# Point mutations in a minibinder against a Sorangium DUF4304 protein

A tryptophan on a helix of the target, the DUF4304 domain-containing protein from Sorangium, was the most distinctive residue of the site, with leucine and tyrosine side chains of a 90-residue minibinder gathered around it. All structures were predicted, and all changes in binding were computed from them rather than measured.

Target sequence: MLSWAEVKRLISQIVGPRLADLGFHNPGRAMWRLRPYFVDVVWFHCPRAGIFQVEFGCGLRNAVRNNPAPWHCQFRTQPAHSFNWEELPWSFRLSESEQVEVLRLLAPRVVAAARRWFAHFDTIDSAIRALESNPLSGPRNVAPCAPGSPAYNEAMFELRAAAAGVAGQPAAADEAGAVHRPRR

Starting binder sequence: MKIKINDDLTVYPDVKDGILSITVDFEYDGELSRYNVEVDIEGIEESAFNDDEALFDLLGDIYFEISQAINDLSPTEYQAILDDVIDFLK

Folding the sequences together gives this model.
């Protein structure tokens, strides 16, 4: 049974190079990619049950910290939407060689899922459209929030402020910050 | 211990036998919901709070368990809960 530190090393060695081809860098349990208006994060979870999960996050670059965690991001997946876990079960109970083999099979799936999910955020406008049509679940889900929720309103506020800045609307950033409804 | 995050959100962290328990009270439109979240912190030493990587991992584990129970909190709310829970653990 490998420690979390040993598993992070394997993820960095096996999955990291595949995500690096997309522009992600790997300082640890997370991998980050900077784009003109967004920061993208691929985050690896190892919950108590020992079930490996991957979460994607996307934050507005000027609104989030450098190297964000998923909870800093306006957009994030639920982990179960990243890939079909039932076909590639992973556990801390596997031997090192077994974990290497599973991670080798998972790596291209993580890359494919990342390509599909981050495509929602090609531009600020495409991100706005994706949030407006955000389903409650499934592969097109870009945020775990319903329209009108505090999380939705915060994300939409930040997106519209960013869109106004791109269009050269300096006063819109101040106005876009005016209303934040308390949660639920 | 009771920690009020905002008007609608209160958390009650507790530690027993290496398990961090967080009870989350959420009030919306006059309806009160209560969630209970548990994180295994056995073997986490006080020095981990001064090690950026170890702290980042702990925050990620707490966040994951909270997000499985309540997945639509805002980033501001998640960060506030995480900050206060870490302060409680110190």
């Amino acid at each position: 049974m490998l420690s979390w530190a040993e598993v992070k090393r394997l993820i960095s060695q096996i999955v990291g190079p595949r995500l690096a081809d997309l522009g992600f860098h790997n300082p640890g349990r997370a991998m980050w990619r900077l784009r003109p208006y967004f920061v993208d994060v691929v985050w690896f979870h190892c919950p108590r049950a020992g079930i490996f999960q991957v979460e994607f996050g996307c934050g507005l670059r000027n609104a989030v910290r450098n190297n964000p965690a998923p909870w800093h991001c306006q957009f994030r997946t639920q982990p179960a939407h990243s890939f079909n876990w039932e076909e590639l079960p992973w556990s801390f109970r596997l031997s090192e060689s077994e974990q290497v083999e599973v991670l080798r099979l998972l790596a291209p799936r993580v890359v494919a899922a990342a390509r599909r999910w981050f495509a929602h955020f090609d531009t600020i406008d495409s991100a706005i459209r994706a949030l407006e049509s955000n389903p409650l679940s499934g592969p097109r889900n870009v945020a775990p929030c319903a329209p009108g929720s505090p999380a939705y309103n915060e994300a939409m506020f930040e997106l519209r402020a960013a869109a106004a800045g791109v269009a050269g609307q300096p006063a819109a950033a101040d106005e876009a910050g005016a209303v934040h409804r308390p949660r639920r | 211990m009771k920690i009020k995050i905002n008007d609608d959100l209160t958390v009650y962290p507790d530690v027993k036998d290496g398990i961090l328990s967080i009870t989350v009270d959420f009030e919306y439109d006059g309806e009160l919901s209560r969630y209970n979240v548990e994180v295994d912190i056995e073997g986490i030493e006080e020095s981990a709070f001064n090690d950026d990587e170890a702290l980042f991992d702990l925050l990620g584990d707490i966040y994951f368990e909270i997000s499985q129970a309540i997945n639509d909190l805002s980033p501001t709310e998640y960060q506030a809960i995480l900050d206060d829970v870490i302060d409680f653990l110190k």

Each mutation was made in the binder, on the best design so far, and judged against that design.

## L82M

The L82M mutant was predicted to bind the target far worse and was not kept. In binder helix 3, L82 had rested against that tryptophan, target W71. With methionine, the binder could not be placed reliably, which suggested that branched leucine fitted the ring better than a longer, more flexible chain.

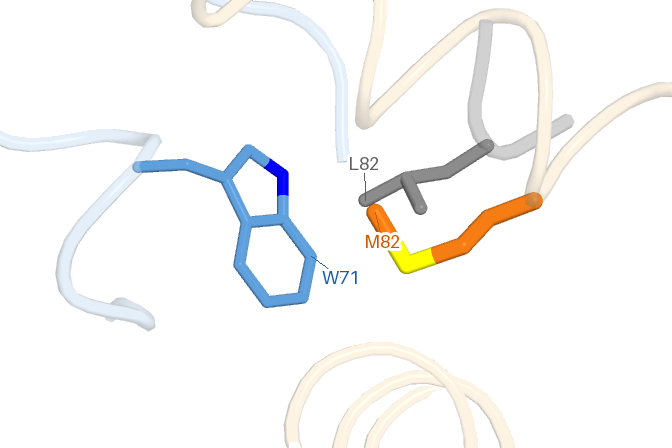
L82M beside target W71, with the old side chain in gray, the new one in orange and target residues in blue. Each close-up shows one of several predicted models, with close polar atoms joined by dashes; some don't hold up in repeat predictions, and the text doesn't count them.

## D72L

D72L left the binder's predicted hold on the target tighter and was carried forward. The loop aspartate had only grazed target P144, C145 and A151, whereas leucine packed against target S149 and formed a backbone-to-backbone hydrogen bond with A151. Binder F26 and S74 also gained packing on target P150. Removing a charge from largely nonpolar surroundings may have let the loop settle closer.

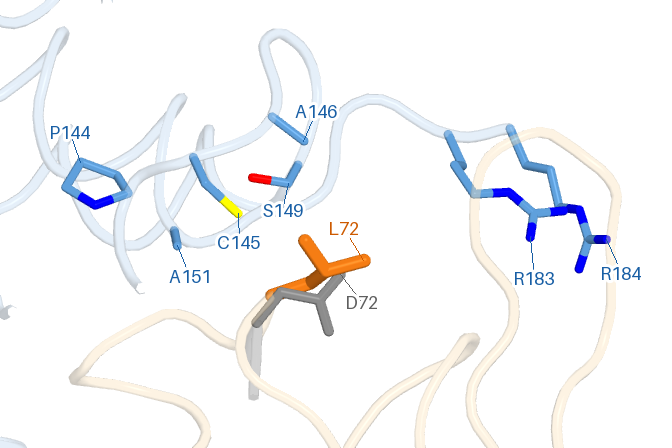
D72L with target P144, C145, S149 and A151.

## N71W

In the predictions, N71W looked like a step backward, and it was set aside. The loop asparagine had made only glancing contact, while tryptophan spread over target R76 to P79, A143 and P144. However, binder F26 lost target P150, and binder Y28 lost target P147 and G148. The bulky ring probably gained its contacts at the expense of more useful ones.

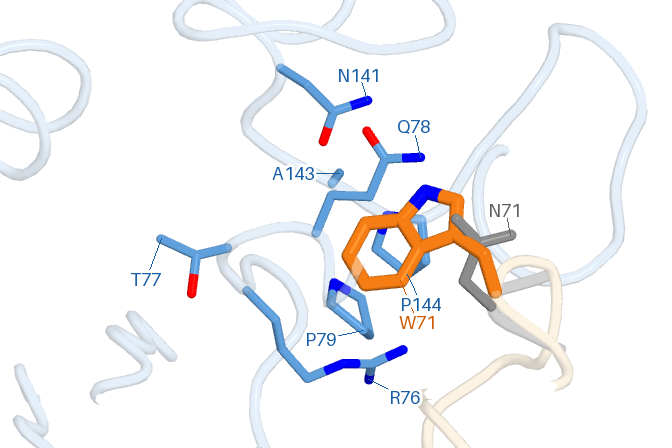
N71W with target R76, T77, Q78, P79, A143 and P144.

## Y28F

What Y28F produced was tighter predicted binding, making it the best design so far. In binder strand 3, tyrosine had hydrogen-bonded to the backbone of target P147 and lain against G148 and S149. Phenylalanine gave up the bond, kept the packing and added target A146. This target loop apparently suited a plain nonpolar ring, which has no hydroxyl to be stripped of water.

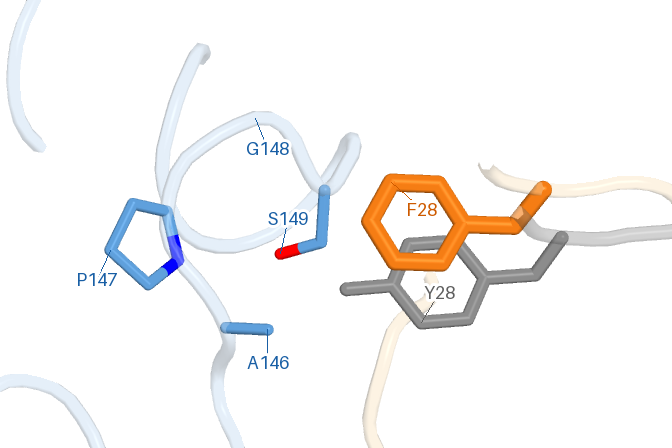
Y28F beside target A146, P147, G148 and S149.

## F28H

The F28H mutant bound far worse in the model, so phenylalanine stayed. Of the packing against target A146, G148 and S149, only a faint touch on S149 remained, and binder F26 lost target P150. The smaller, more polar histidine ring presumably covered this loop poorly.

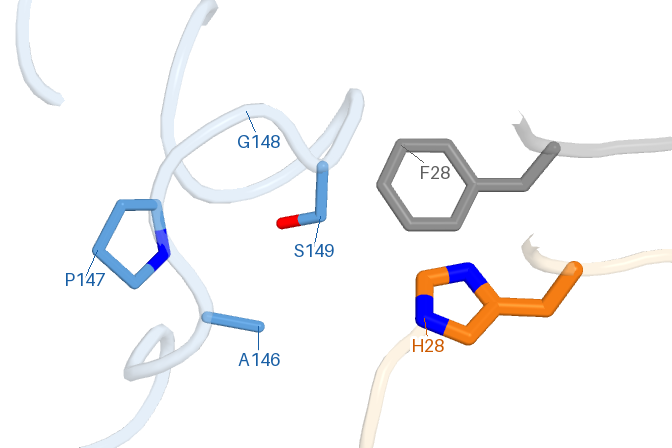
F28H alongside the target loop from A146 to S149.

## Q79N

Q79N left the computed hold on the target about as it was and was not adopted. Glutamine in binder helix 3 had hydrogen-bonded to target W71 and H72. The shorter asparagine still reached H72 and the W71 backbone, which probably explained the similar result.

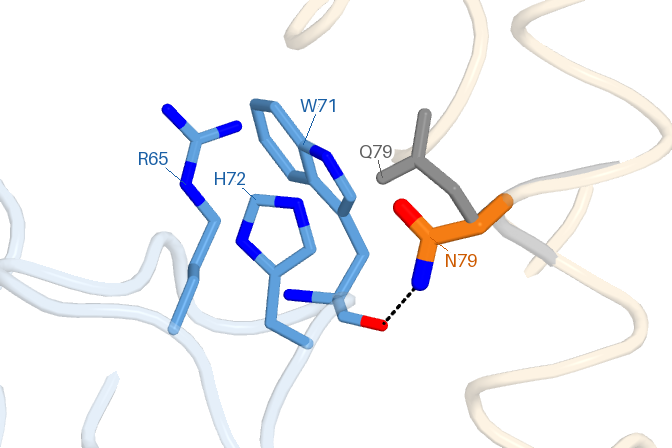
Q79N with target R65, W71 and H72.

## Y63E

Y63E looked like a large step backward in predicted binding and was discarded. From binder helix 2, tyrosine had packed against target W43 and W71 and hydrogen-bonded to target R76. The mutant yielded no dependable binding pose. Although glutamate could in principle pair with arginine, it presumably could not replace a ring against the tryptophans.

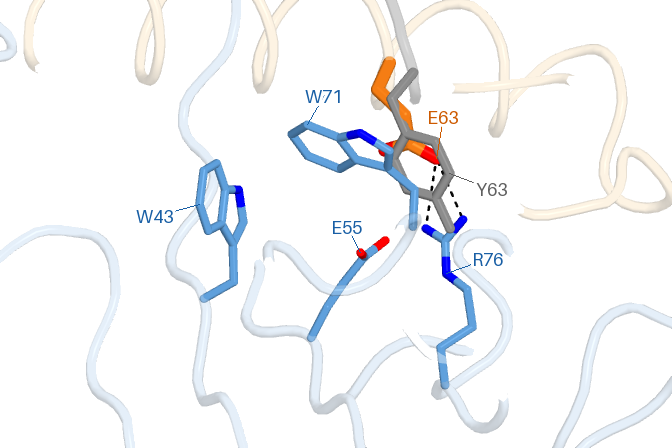
Y63E among target W43, E55, W71 and R76.

## E42A

The result of E42A was weaker predicted binding, and glutamate was retained. This binder loop residue had shared a backbone hydrogen bond with target R48, whereas alanine made no lasting contact. Glutamate may have helped position the loop, or offered a favorable charge near the arginine.

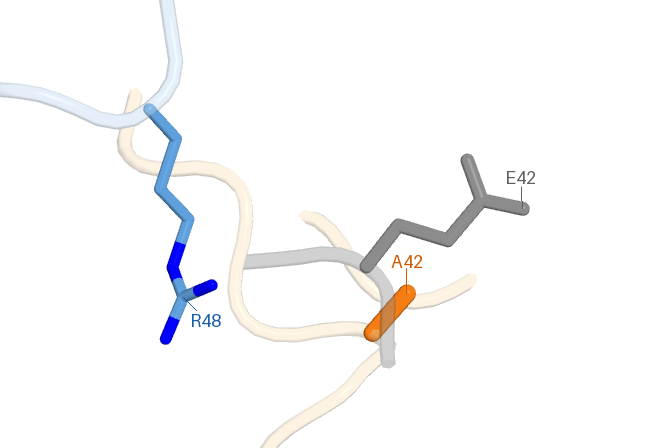
E42A near target R48.

## E77M

The E77M mutant was predicted to bind about as well as the best design so far and was not taken forward. At this position in binder helix 3, glutamate and methionine both leaned on target P150. The contact seemed to depend on the length of the side chain more than on its charge.

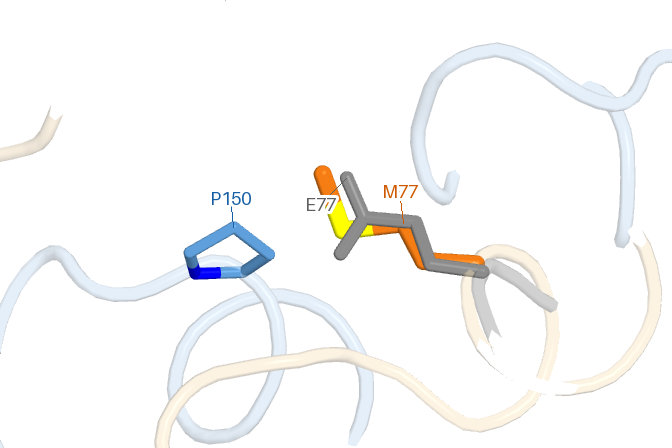
E77M beside target P150.

## E53M

E53M left the modelled grip far looser and was rejected. Glutamate in binder helix 2 had formed a salt bridge with target K8 and packed against target R29. Methionine held neither contact, and binder F56 lost target R29 and W71. A new salt bridge from binder D61 to R29 apparently did not compensate.

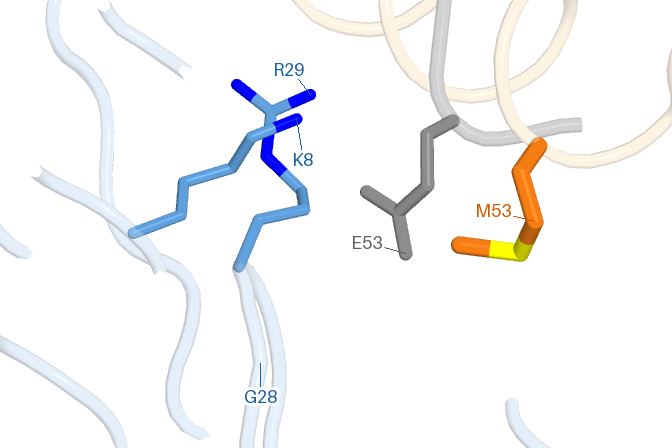
E53M with target K8, G28 and R29.

## D57Q

D57Q looked like a major setback in the predictions and was dropped. Aspartate, a turn along binder helix 2 from E53, had also formed a salt bridge with target K8. With glutamine, no trustworthy complex emerged. A longer, neutral side chain seemed unable to substitute for the acid, despite being polar.

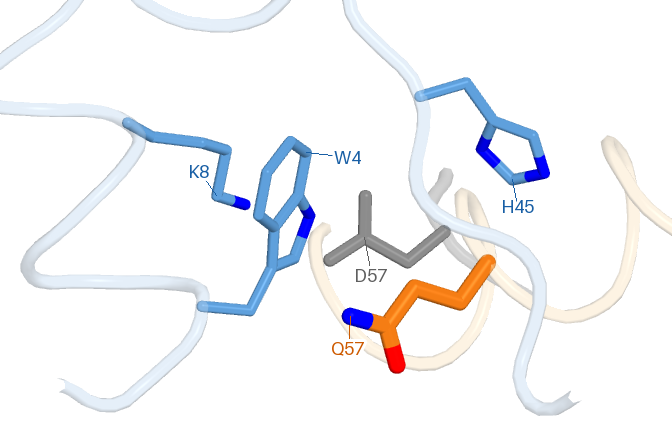
D57Q laid onto the earlier design's pose, with target W4, K8 and H45.

## T76E

What T76E produced was much weaker computed binding, so threonine remained. In binder helix 3, T76 had hydrogen-bonded to target E154, while glutamate found no stable partner. A carboxylate cannot donate that bond and was probably repelled by the target acid.

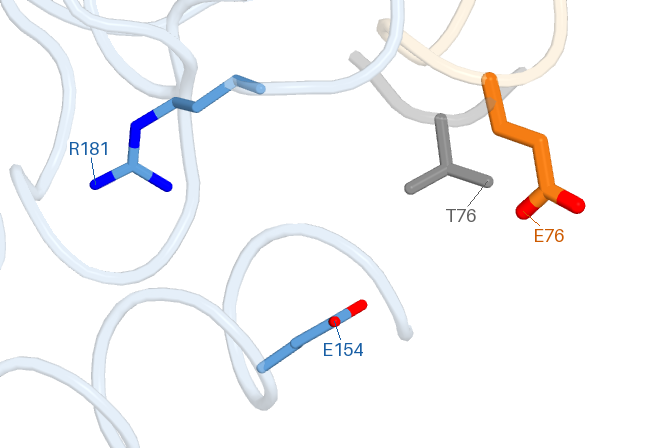
T76E with target E154 and R181.

## Q79I

The Q79I mutant was predicted to bind better and was carried forward. Isoleucine exchanged the hydrogen bonds of glutamine with target W71 and H72 for packing against H72. Since asparagine had kept similar bonds without any gain, nonpolar contact seemed more valuable here than bonds that water could also supply.

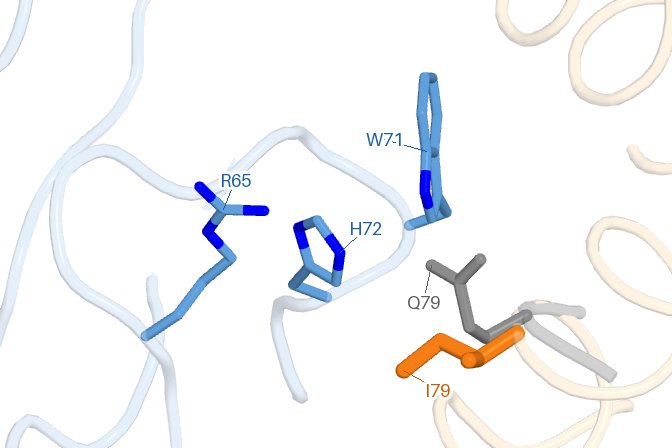
Q79I beside target R65, W71 and H72.

## E53K

E53K left the predicted hold far looser and was not kept. Lysine removed the acid that had paired with target K8, and the binder's placement became uncertain. Like charges probably repelled, although E53M suggested that losing the acid was already costly.

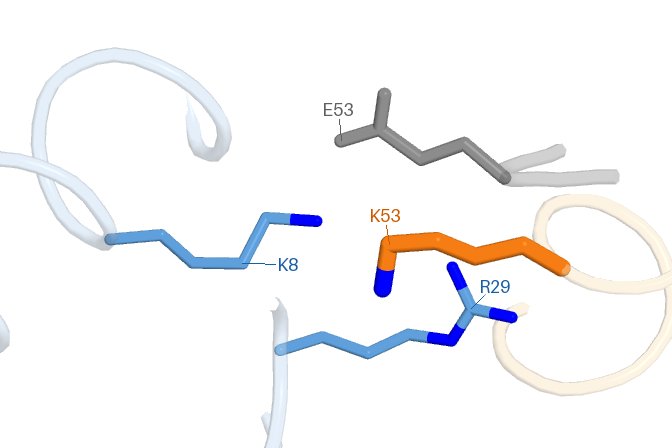
E53K laid onto the earlier design's pose, with target K8 and R29.

## L82Y

L82Y looked like a large loss in modelled binding, and leucine stayed. Unlike leucine, tyrosine made no persistent contact with target W71, and the backbone hydrogen bond between binder E42 and target R48 also disappeared. Together with L82M, this implied that side-chain shape mattered here beyond hydrophobic surface alone.

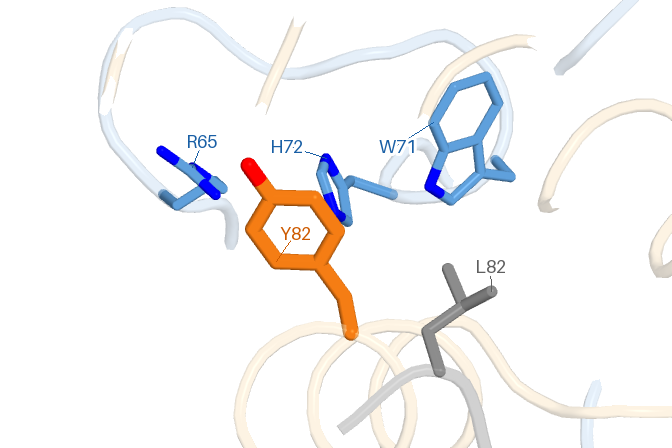
L82Y with target R65, W71 and H72.

## D72L, Y28F and Q79I combined

The best design overall carried D72L, Y28F and Q79I. It was predicted to bind far better than the starting design, and its interface was modelled with confidence.

Final binder sequence: MKIKINDDLTVYPDVKDGILSITVDFEFDGELSRYNVEVDIEGIEESAFNDDEALFDLLGDIYFEISQAINLLSPTEYIAILDDVIDFLK

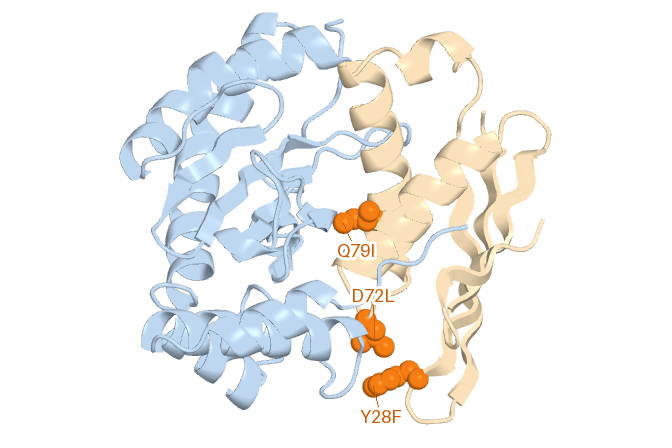
The final complex, with the target in pale blue, the binder in pale orange and the side chains that differ from the start as orange spheres.

The predictions favored a hydrophobic center around target W43, W71 and H72, with the aromatic ring of binder Y63, leucine at 82 and a branched nonpolar residue at 79. Binder F56 and L59 also packed there but were not varied. Along target A146 to A151, the preference was for phenylalanine at binder position 28 and leucine at 72. The favored polar residues were acids at binder positions 53 and 57 facing target K8, glutamate at 42 near target R48, and threonine at 76 donating a hydrogen bond to target E154. Binder position 77 accepted either glutamate or methionine.

The predictions argued against neutralizing or reversing the charge opposite target K8, and against giving the binder an acid at 63 or 76, histidine at 28, tryptophan at 71, or a longer or bulkier side chain than leucine at 82.